The target is a DUF1896 family protein, a member of a family whose function is unknown. The site is a largely helical surface where aromatic and aliphatic side chains lie beside a short acidic stretch, and the binder is a nanobody.

Target sequence: MEAILQQKLHDYIVSHNPELLLKLQENFSLTTYISDKVAVTMAMVKSLIQEGRTPYDIEELALQEMTAELRPSKFLYLKNILEEEFPDEYNKFSEAGVLTYELVNLIDACQEIFQNAEFSEANEDNRFLRYAVIAQVHDYLL

Starting nanobody: QVQLVESGGGLVQAGGSLRLSCAASGSIIRNDDMGWYRQAPGKQRELVAAIDSDGSPDYADSVKGRFTLSRDNAKNTVYLQMNSLKPEDTAVYYCNVLRRAFYWGQGTQVTVSS

Co-folded model of the target and the binder:
């Protein structure tokens, strides 16, 4: 179970939070981060086994617990905005193989906006936040 | 590209009022969500007020209750009424279209003295 959860958390970070992946790789702490997160979650896993939950349900619930502080993804939020509002630049970056690089830089460029809004699942659909981020993306692309 | 002309800025004492105007070419304002942004020296540009094509406004918490954004689609213009002005409202104010790529103009300076 631990090895499966470690792989699932790794795959989740790669697809949803590449900015965290890069930070952890740079500090040589990726393996420790993943193993510590899985270890903290193992009490929950043992309880779910005792309840007679299926391995599939346990893995989904455990992954949801381990990723709670990583949601919502700023990376995917900005990817959506770039694709919908700036499609020419999105396609150019994608074709040049630099889309992930530019999106990680955009997270940094929008840091104050996300902090001031306290970006969360409660406000990720807020139109005022979206308008503010669109303006910052435009300034970045100049 | 939309041409937008900001006007109405100036020097005013704290507690005073100003009305900013944003006039646009063609019918673009009537079909788009419009907003006012501000940028103080050394700070990032921030959205202070937005109004959708139906006239429904939203405001940043820092200006809510003091600023009123409205649109006059017949004149292709949006207005920002700023009341109870504070020194921290001192900034260059810009209007823009809130969706898709847009262009920052010169803005209009608002200076609030204590």
């Amino acid at each position: 179970m631990e090895a499966i959860l470690q792989q699932k958390l790794h795959d989740y970070i790669v697809s949803h939070n590449p900015e965290l992946l890069l930070k952890l790789q740079e500090n040589f702490s990726l393996t420790t981060y993943i193993s510590d997160k899985v270890a903290v979650t193992m009490a929950m896993v043992k309880s779910l086994i005792q309840e007679g939950r299926t391995p599939y349900d346990i893995e989904e619930l455990a992954l949801q617990e381990m990723t709670a502080e990583l949601r919502p993804s700023k990376f995917l939020y900005l990817k959506n905005i770039l694709e919908e509002e700036f499609p020419d630049e999105y396609n150019k970056f994608s074709e040049a193989g630099v889309l992930t690089y530019e999106l990680v830089n955009l997270i940094d460029a929008c840091q104050e906006i996300f902090q001031n809004a306290e970006f969360s699942e409660a406000n990720e659909d807020n139109r005022f936040l979206r308008y503010a981020v669109i303006a910052q993306v435009h300034d970045y692309l100049l | 590209q939309v041409q937008l002309v900001e006007s109405g800025g100036g020097l005013v004492q704290a507690g005073g009022s100003l009305r900013l105007s944003c006039a646009a070419s063609g019918s673009i304002i009537r079909n788009d969500d419009m907003g006012w942004y501000r940028q103080a020296p050394g700070k990032q540009r921030e959205l202070v007020a937005a109004i959708d094509s139906d006239g429904s406004p939203d405001y940043a918490d820092s200006v809510k209750g003091r600023f009123t954004l409205s649109r006059d689609n017949a004149k292709n213009t949006v207005y920002l009424q700023m009341n109870s002005l504070k020194p921290e409202d001192t900034a260059v104010y810009y209007c823009n279209v809130l969706r898709r790529a847009f262009y920052w103009g010169q803005g209009t300076q608002v200076t609030v003295s204590s």

All the structures and binding outcomes here come from computation, and none has been measured. Residues are numbered sequentially along each chain, not by an antibody scheme.

In the starting model, the nanobody's D33, L47, A50 and L98 gather around target Y131, while its D52 and D58 form salt bridges with target R127. In CDR3, R99 pairs with target E85, and F102 rests on target I134, A135 and H138. Each candidate is made from the best design so far, the reference, and compared with it. Mutations are always in the nanobody.

## Candidate 1

D33A/S56D/D58W/L98I ranks far lower than the starting design, which remains the reference. In that design, D33 in CDR1 hydrogen-bonds to target Y131, and L98 in CDR3 lies against the same ring. In CDR2, the S56 backbone and the D58 side chain both engage target R127. The mutant cannot be placed reliably, so its contacts are unknown. Removing the carboxylates at 33 and 58 is a plausible cost, but no single mutation can be blamed.

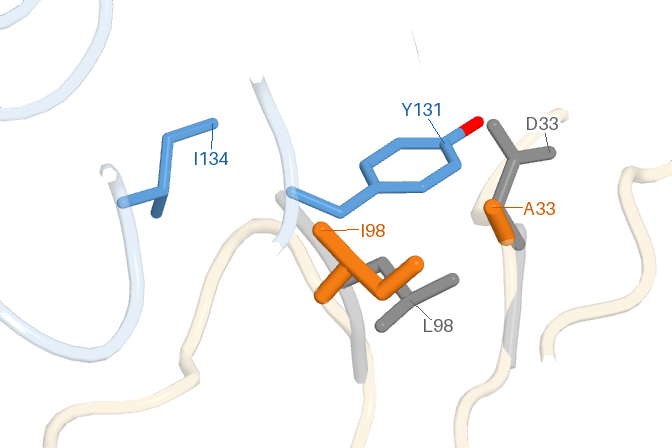
L98I and D33A overlaid on the reference pose near target Y131 and I134, with old side chains gray, new ones orange and target residues blue. Only one of the repeated predictions is pictured each time, with dashes for its possible hydrogen bonds; the text follows the consensus of the predictions, so the two can differ.

## Candidate 2

With R99G/F102V in CDR3, computed binding goes up, and this becomes the reference. The salt bridge from R99 to target E85 disappears, leaving G99 only grazing the target. V102 just brushes target H138, where F102 had packing and a backbone hydrogen bond. These thinner contacts do not explain the gain, though smaller residues may let the loop settle with less strain.

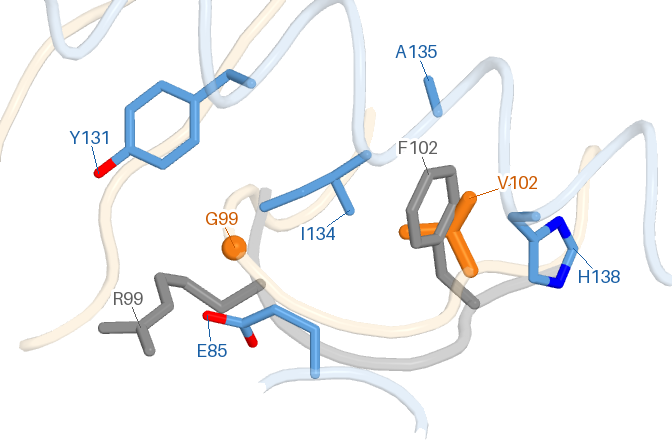
R99G and F102V beside target E85, Y131, I134, A135 and H138.

## Candidate 3

D52S/D58N/Y103T scores far below the reference and is dropped. Beforehand, D52 in CDR2 has a salt bridge with target R127, D58 leans on target F128, and Y103 in CDR3 hardly reaches target H138. No dependable pose emerges afterwards. Neutralizing two acids near an arginine could weaken the local attraction, although the change at 103 may also matter.

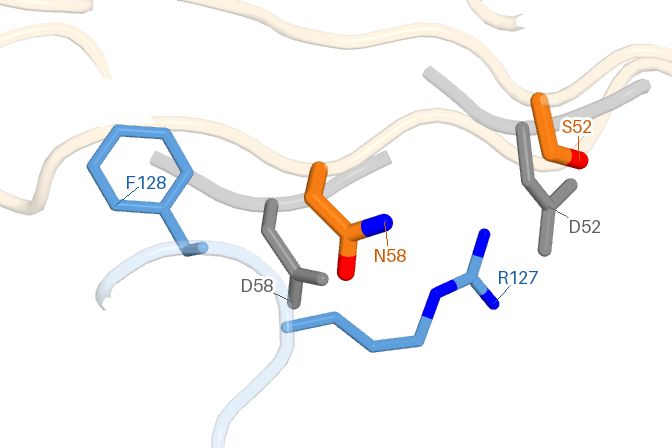
D58N and D52S with target R127 and F128.

## Candidate 4

D58Q/L98W/V102Y ranks higher, and all three mutations carry forward. Q58 in CDR2 still rests on target F128. In CDR3, W98 replaces leucine against target Y131, offering a broad ring to an aromatic partner, and Y102 hydrogen-bonds to target D88.

The nanobody also shifts on the surface. Its G99 backbone gains a hydrogen bond to target E85 and its W104 settles against target H138, while framework R45 loses a salt bridge to target D139. With so much moving, the credit belongs to the combination.

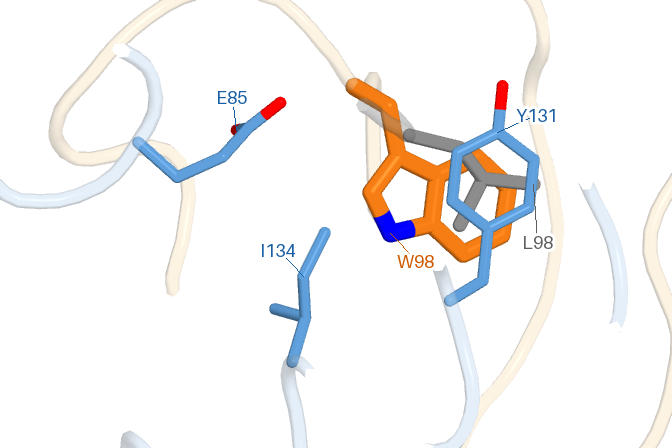
L98W near target E85, Y131 and I134, with the old binder overlaid on the new pose.

## Candidate 5

Computed binding goes down sharply with D33N/D52E, so the reference stands. By now D33 in CDR1 holds a salt bridge to target R127 as well as its hydrogen bond to target Y131, whereas D52 in CDR2 only skims R127. The mutant has no trustworthy pose. Asparagine keeps roughly the shape of aspartate but lacks its charge, making D33N the likelier culprit.

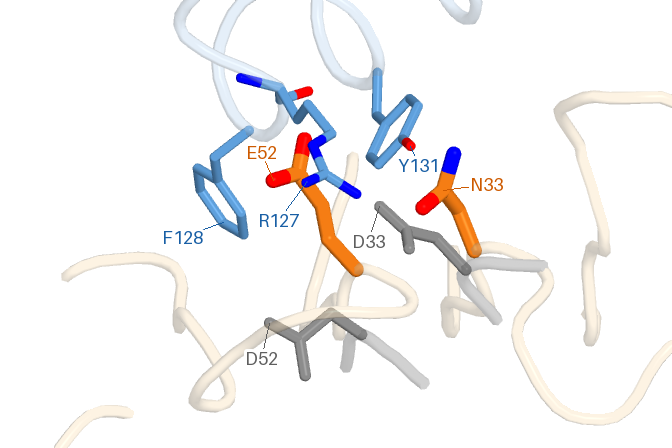
D33N and D52E overlaid on the reference pose, with target R127, F128 and Y131.

## Candidate 6

D33W/W98Y/G99Y/A101N ranks far lower and is discarded. In the reference, D33 and W98 both contact target Y131, the G99 backbone bonds to target E85, and A101 lightly touches target P87. Where the mutant sits is uncertain. Large rings at 33 and 99 might crowd the interface, and tryptophan cannot replace the salt bridge to target R127, but the four effects cannot be separated.

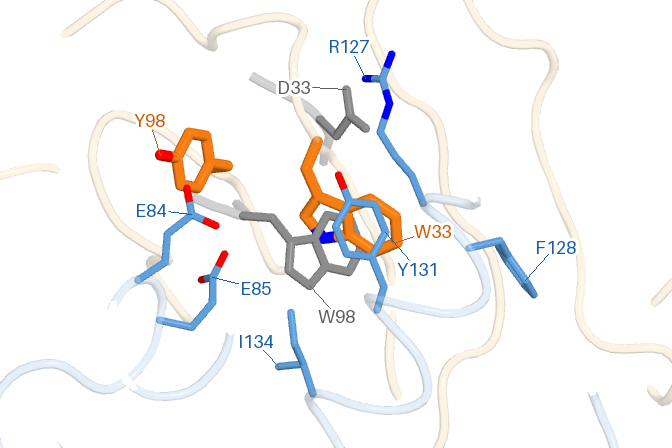
D33W and W98Y overlaid on the reference pose, with target E84, E85, R127, F128, Y131 and I134.

## Candidate 7

A101G/Y102V scores above the reference and takes its place. Where A101 merely brushed target P87, G101 makes a backbone-to-backbone hydrogen bond with target E84, and its backbone also bonds to target E85. V102 gives up the tyrosine's bond to target D88, but pairs its backbone with that of E85 and nestles against target E85 and F86. Framework Q44 and W104 gain hydrogen bonds to target D139 and H138, respectively.

A reasonable reading is that smaller side chains let the CDR3 main chain approach the acidic stretch. Valine made little contact at 102 in candidate 2, so its role seems to depend on the surrounding loop and pose.

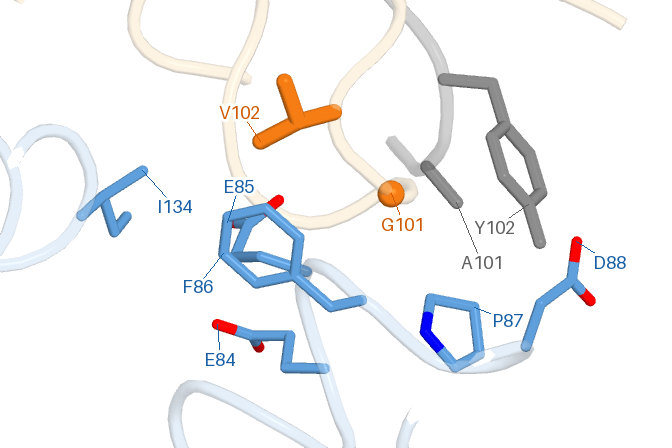
Y102V and A101G beside target E84, E85, F86, P87 and D88.

## Candidate 8

With Q58D/W98P, computed binding goes down a long way, and neither mutation is kept. D58 in CDR2 still lies on target F128. P98 in CDR3 touches target Y131 but lacks the tryptophan's contact with target E85, and framework Y37 loses its hydrogen bond to the Y131 backbone. Proline offers less surface and restricts the main chain, which could distort the base of the loop. The restored charge at 58 may contribute too.

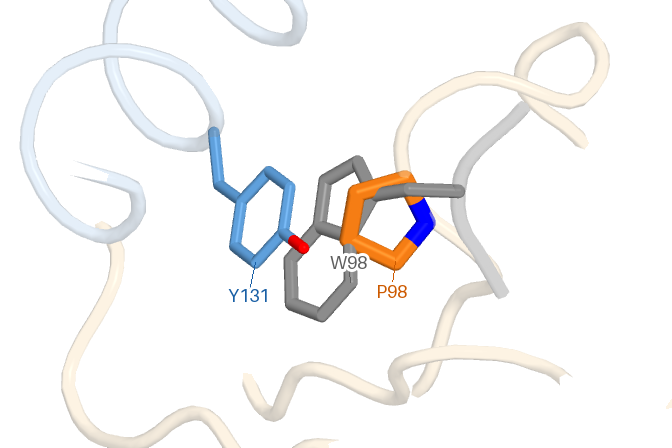
W98P against target Y131, with the old binder overlaid on the new pose.

## Candidate 9

Y59F/G101E scores far below the reference, which is retained. Y59 in CDR2 has only a glancing contact with target F128, while the G101 backbone bonds to target E84 and E85. The prediction gives no reliable placement for the mutant. Glutamate at 101 is the natural suspect, since it would bring negative charge next to two target acids and remove glycine's flexibility.

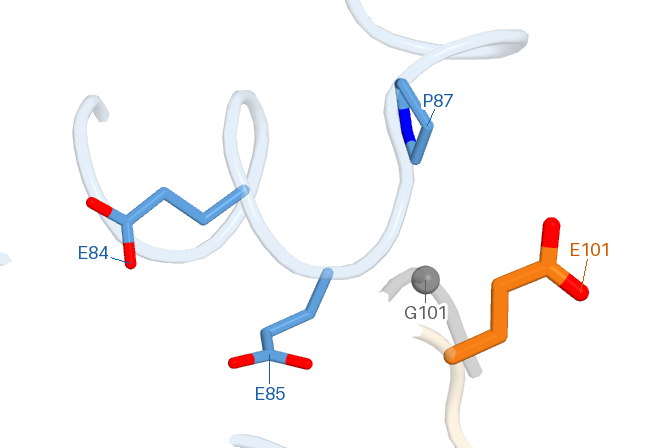
G101E near target E84, E85 and P87.

## Candidate 10

Q58Y/G101K/V102A ranks far lower and is set aside. It alters the CDR2 contact with target F128 and both CDR3 residues that pair with the backbone of target E84 and E85, and the resulting pose is unresolved. Lysine might seem suited to an acidic patch, but it does not rescue this combination. Position 101 may need glycine's geometry more than a complementary charge, and alanine at 102 would offer target F86 less surface.

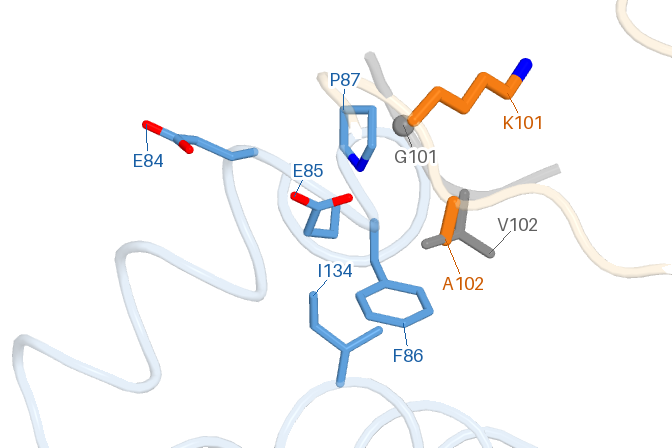
V102A and G101K with target E84, E85, F86, P87 and I134.

## Candidate 11

For G99Q/R100S in CDR3, computed binding goes down steeply, leaving the reference unchanged. Q99 only grazes target E85, losing the backbone hydrogen bond that glycine made. R100 had faint contact with target E84 and E85, and S100 has no lasting contact. The unmutated V102 also loses its backbone pairing with E85, which suggests a disturbance spreading along the loop. Removing a positive charge near the acids could add to the cost.

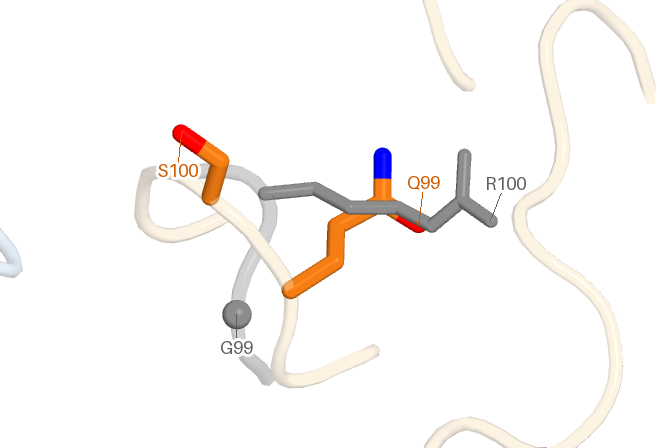
G99Q and R100S with the old binder overlaid on the new pose, and no target residue near enough to draw.

## Candidate 12

W98L/R100G/V102G scores far below the reference and goes no further. Among these CDR3 residues, W98 lies against target E85 and Y131, V102 lies against target E85 and F86, and R100 is peripheral. The mutant cannot be positioned with confidence. It probably loses packing surface, and a run of glycines from 99 to 102 may leave the loop too floppy.

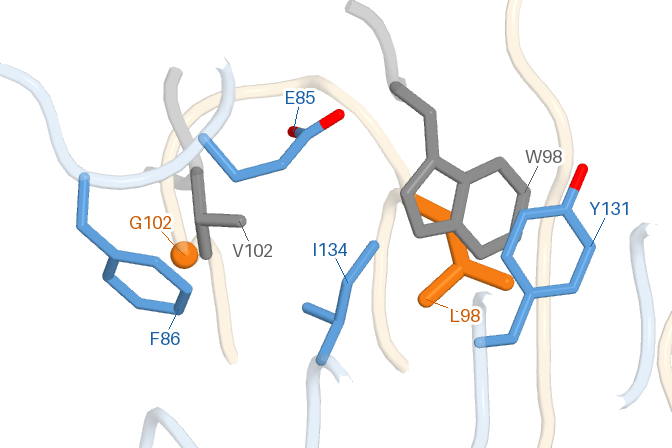
W98L and V102G beside target E85, F86, Y131 and I134.

## Candidate 13

I29V/R30S/S56N/W98Y ranks higher and becomes the reference. Positions 29 and 30 in CDR1 and 56 in CDR2 have no persistent target contact before or after. In CDR3, Y98 keeps the contact with target Y131 and trades target E85 for I134, a more hydrophobic neighbor for a ring.

That is the visible change at the interface, although the other mutations could help indirectly. W98Y also appears in candidate 6, a reminder that a poor combination does not condemn each of its parts.

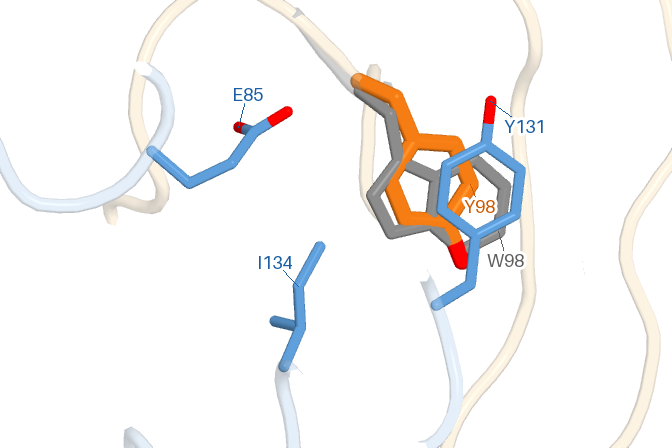
W98Y with target E85, Y131 and I134.

## Candidate 14

Computed binding goes down heavily with D33G/G99E/G101S, and the reference holds. Glycine at 33 deletes the CDR1 side chain that links target R127 and Y131. The other mutations replace the CDR3 glycines whose backbones bond to target E85, one of them with a like-charged glutamate. Any of these could hurt, and without a credible pose they cannot be told apart.

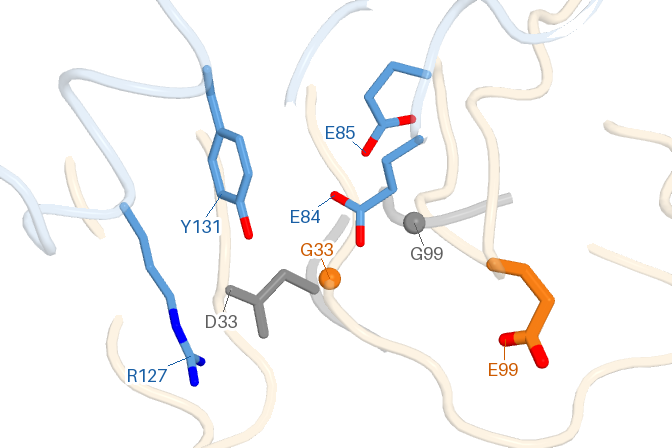
D33G and G99E overlaid on the reference pose, with target E84, E85, R127 and Y131.

## Candidate 15

Y59V/R100Y/G101E ranks far lower and is not adopted. In the reference, Y59 and R100 make only marginal contacts, whereas G101 bonds to target E84 and E85. The new contacts cannot be read reliably. The result echoes candidate 9 and fits a penalty for glutamate at 101, though both candidates also change position 59.

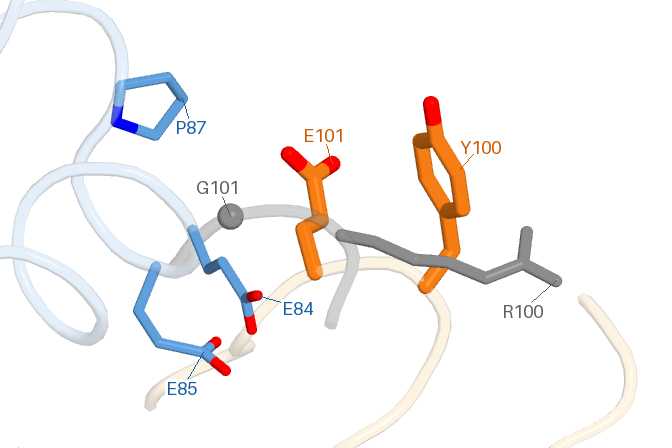
G101E and R100Y near target E84, E85 and P87.

## Candidate 16

V97Y/Y98L, at the base of CDR3, scores far below the reference and is rejected. V97 scarcely reaches target E85, and the larger Y97 finds no stable partner on the target. L98 keeps target Y131 but loses I134, and nanobody A50 also comes away from Y131. This fits a preference for an aromatic at 98, although extra bulk at 97 could itself displace the loop.

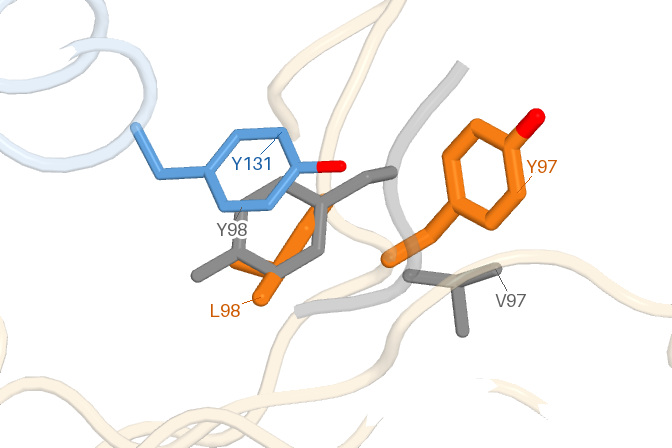
Y98L and V97Y near target Y131, with the old binder overlaid on the new pose.

## Candidate 17

With D33E/Y98M, computed binding goes down by a wide margin, so the reference stays. There, D33 engages target R127 and Y131, and Y98 covers target Y131 and I134. The mutant yields no convincing pose. Glutamate preserves the charge but may be too long for the same bonds, while methionine is hydrophobic but lacks a flat ring. Either could account for the drop.

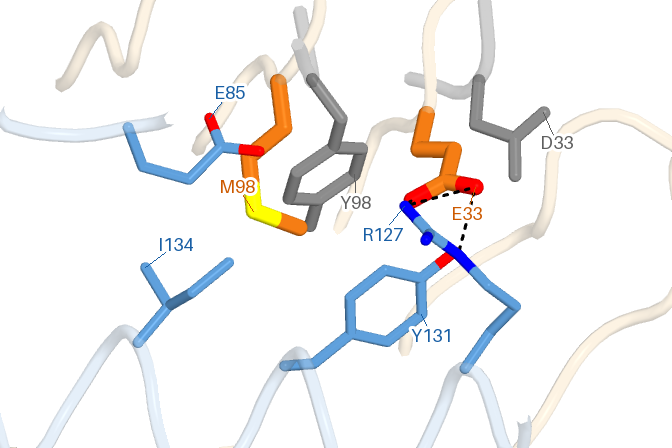
D33E and Y98M beside target E85, R127, Y131 and I134.

## The resulting design

The best design is candidate 13, which ranks far higher than the start and has a confidently predicted interface. Relative to the start, it carries I29V/R30S/S56N/D58Q/L98Y/R99G/A101G/F102V.

Final sequence: QVQLVESGGGLVQAGGSLRLSCAASGSIVSNDDMGWYRQAPGKQRELVAAIDSDGNPQYADSVKGRFTLSRDNAKNTVYLQMNSLKPEDTAVYYCNVYGRGVYWGQGTQVTVSS

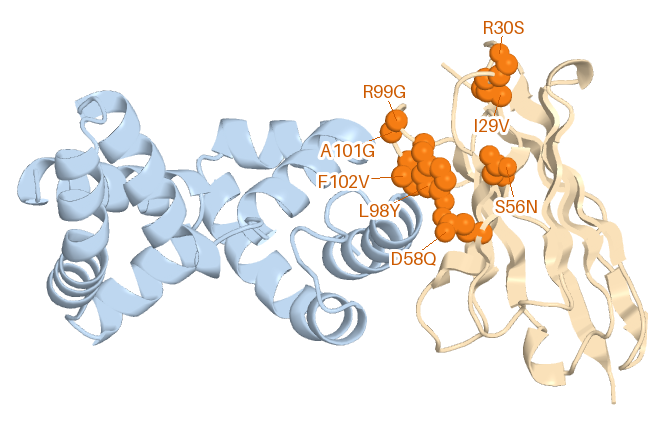
The whole final complex, with the target pale blue, the binder pale orange and side chains that differ from the start as orange spheres.

## What this target wants

The predictions favor a binder that surrounds target F128 and Y131. That means aspartate at nanobody position 33, linking target R127 and Y131, and an aromatic at 98, where tyrosine also reaches target I134. Nanobody L47, A50 and Q58 cover F128, while framework Y37, Q44, R45 and W104 extend the interface along the helix to target D139.

At target E84 and E85, the predictions favor main-chain hydrogen bonds from a compact CDR3, with glycine at 99 and 101 and a valine at 102 that also rests on target F86.

Since every candidate changes several residues, the cautions are inferences. Avoid replacing D33, even with asparagine or glutamate, exchanging the aromatic at 98 for a nonaromatic residue, adding side chains to the glycines at 99 and 101, or shrinking 102 below valine. Every candidate containing one of those changes ranks far lower than its reference.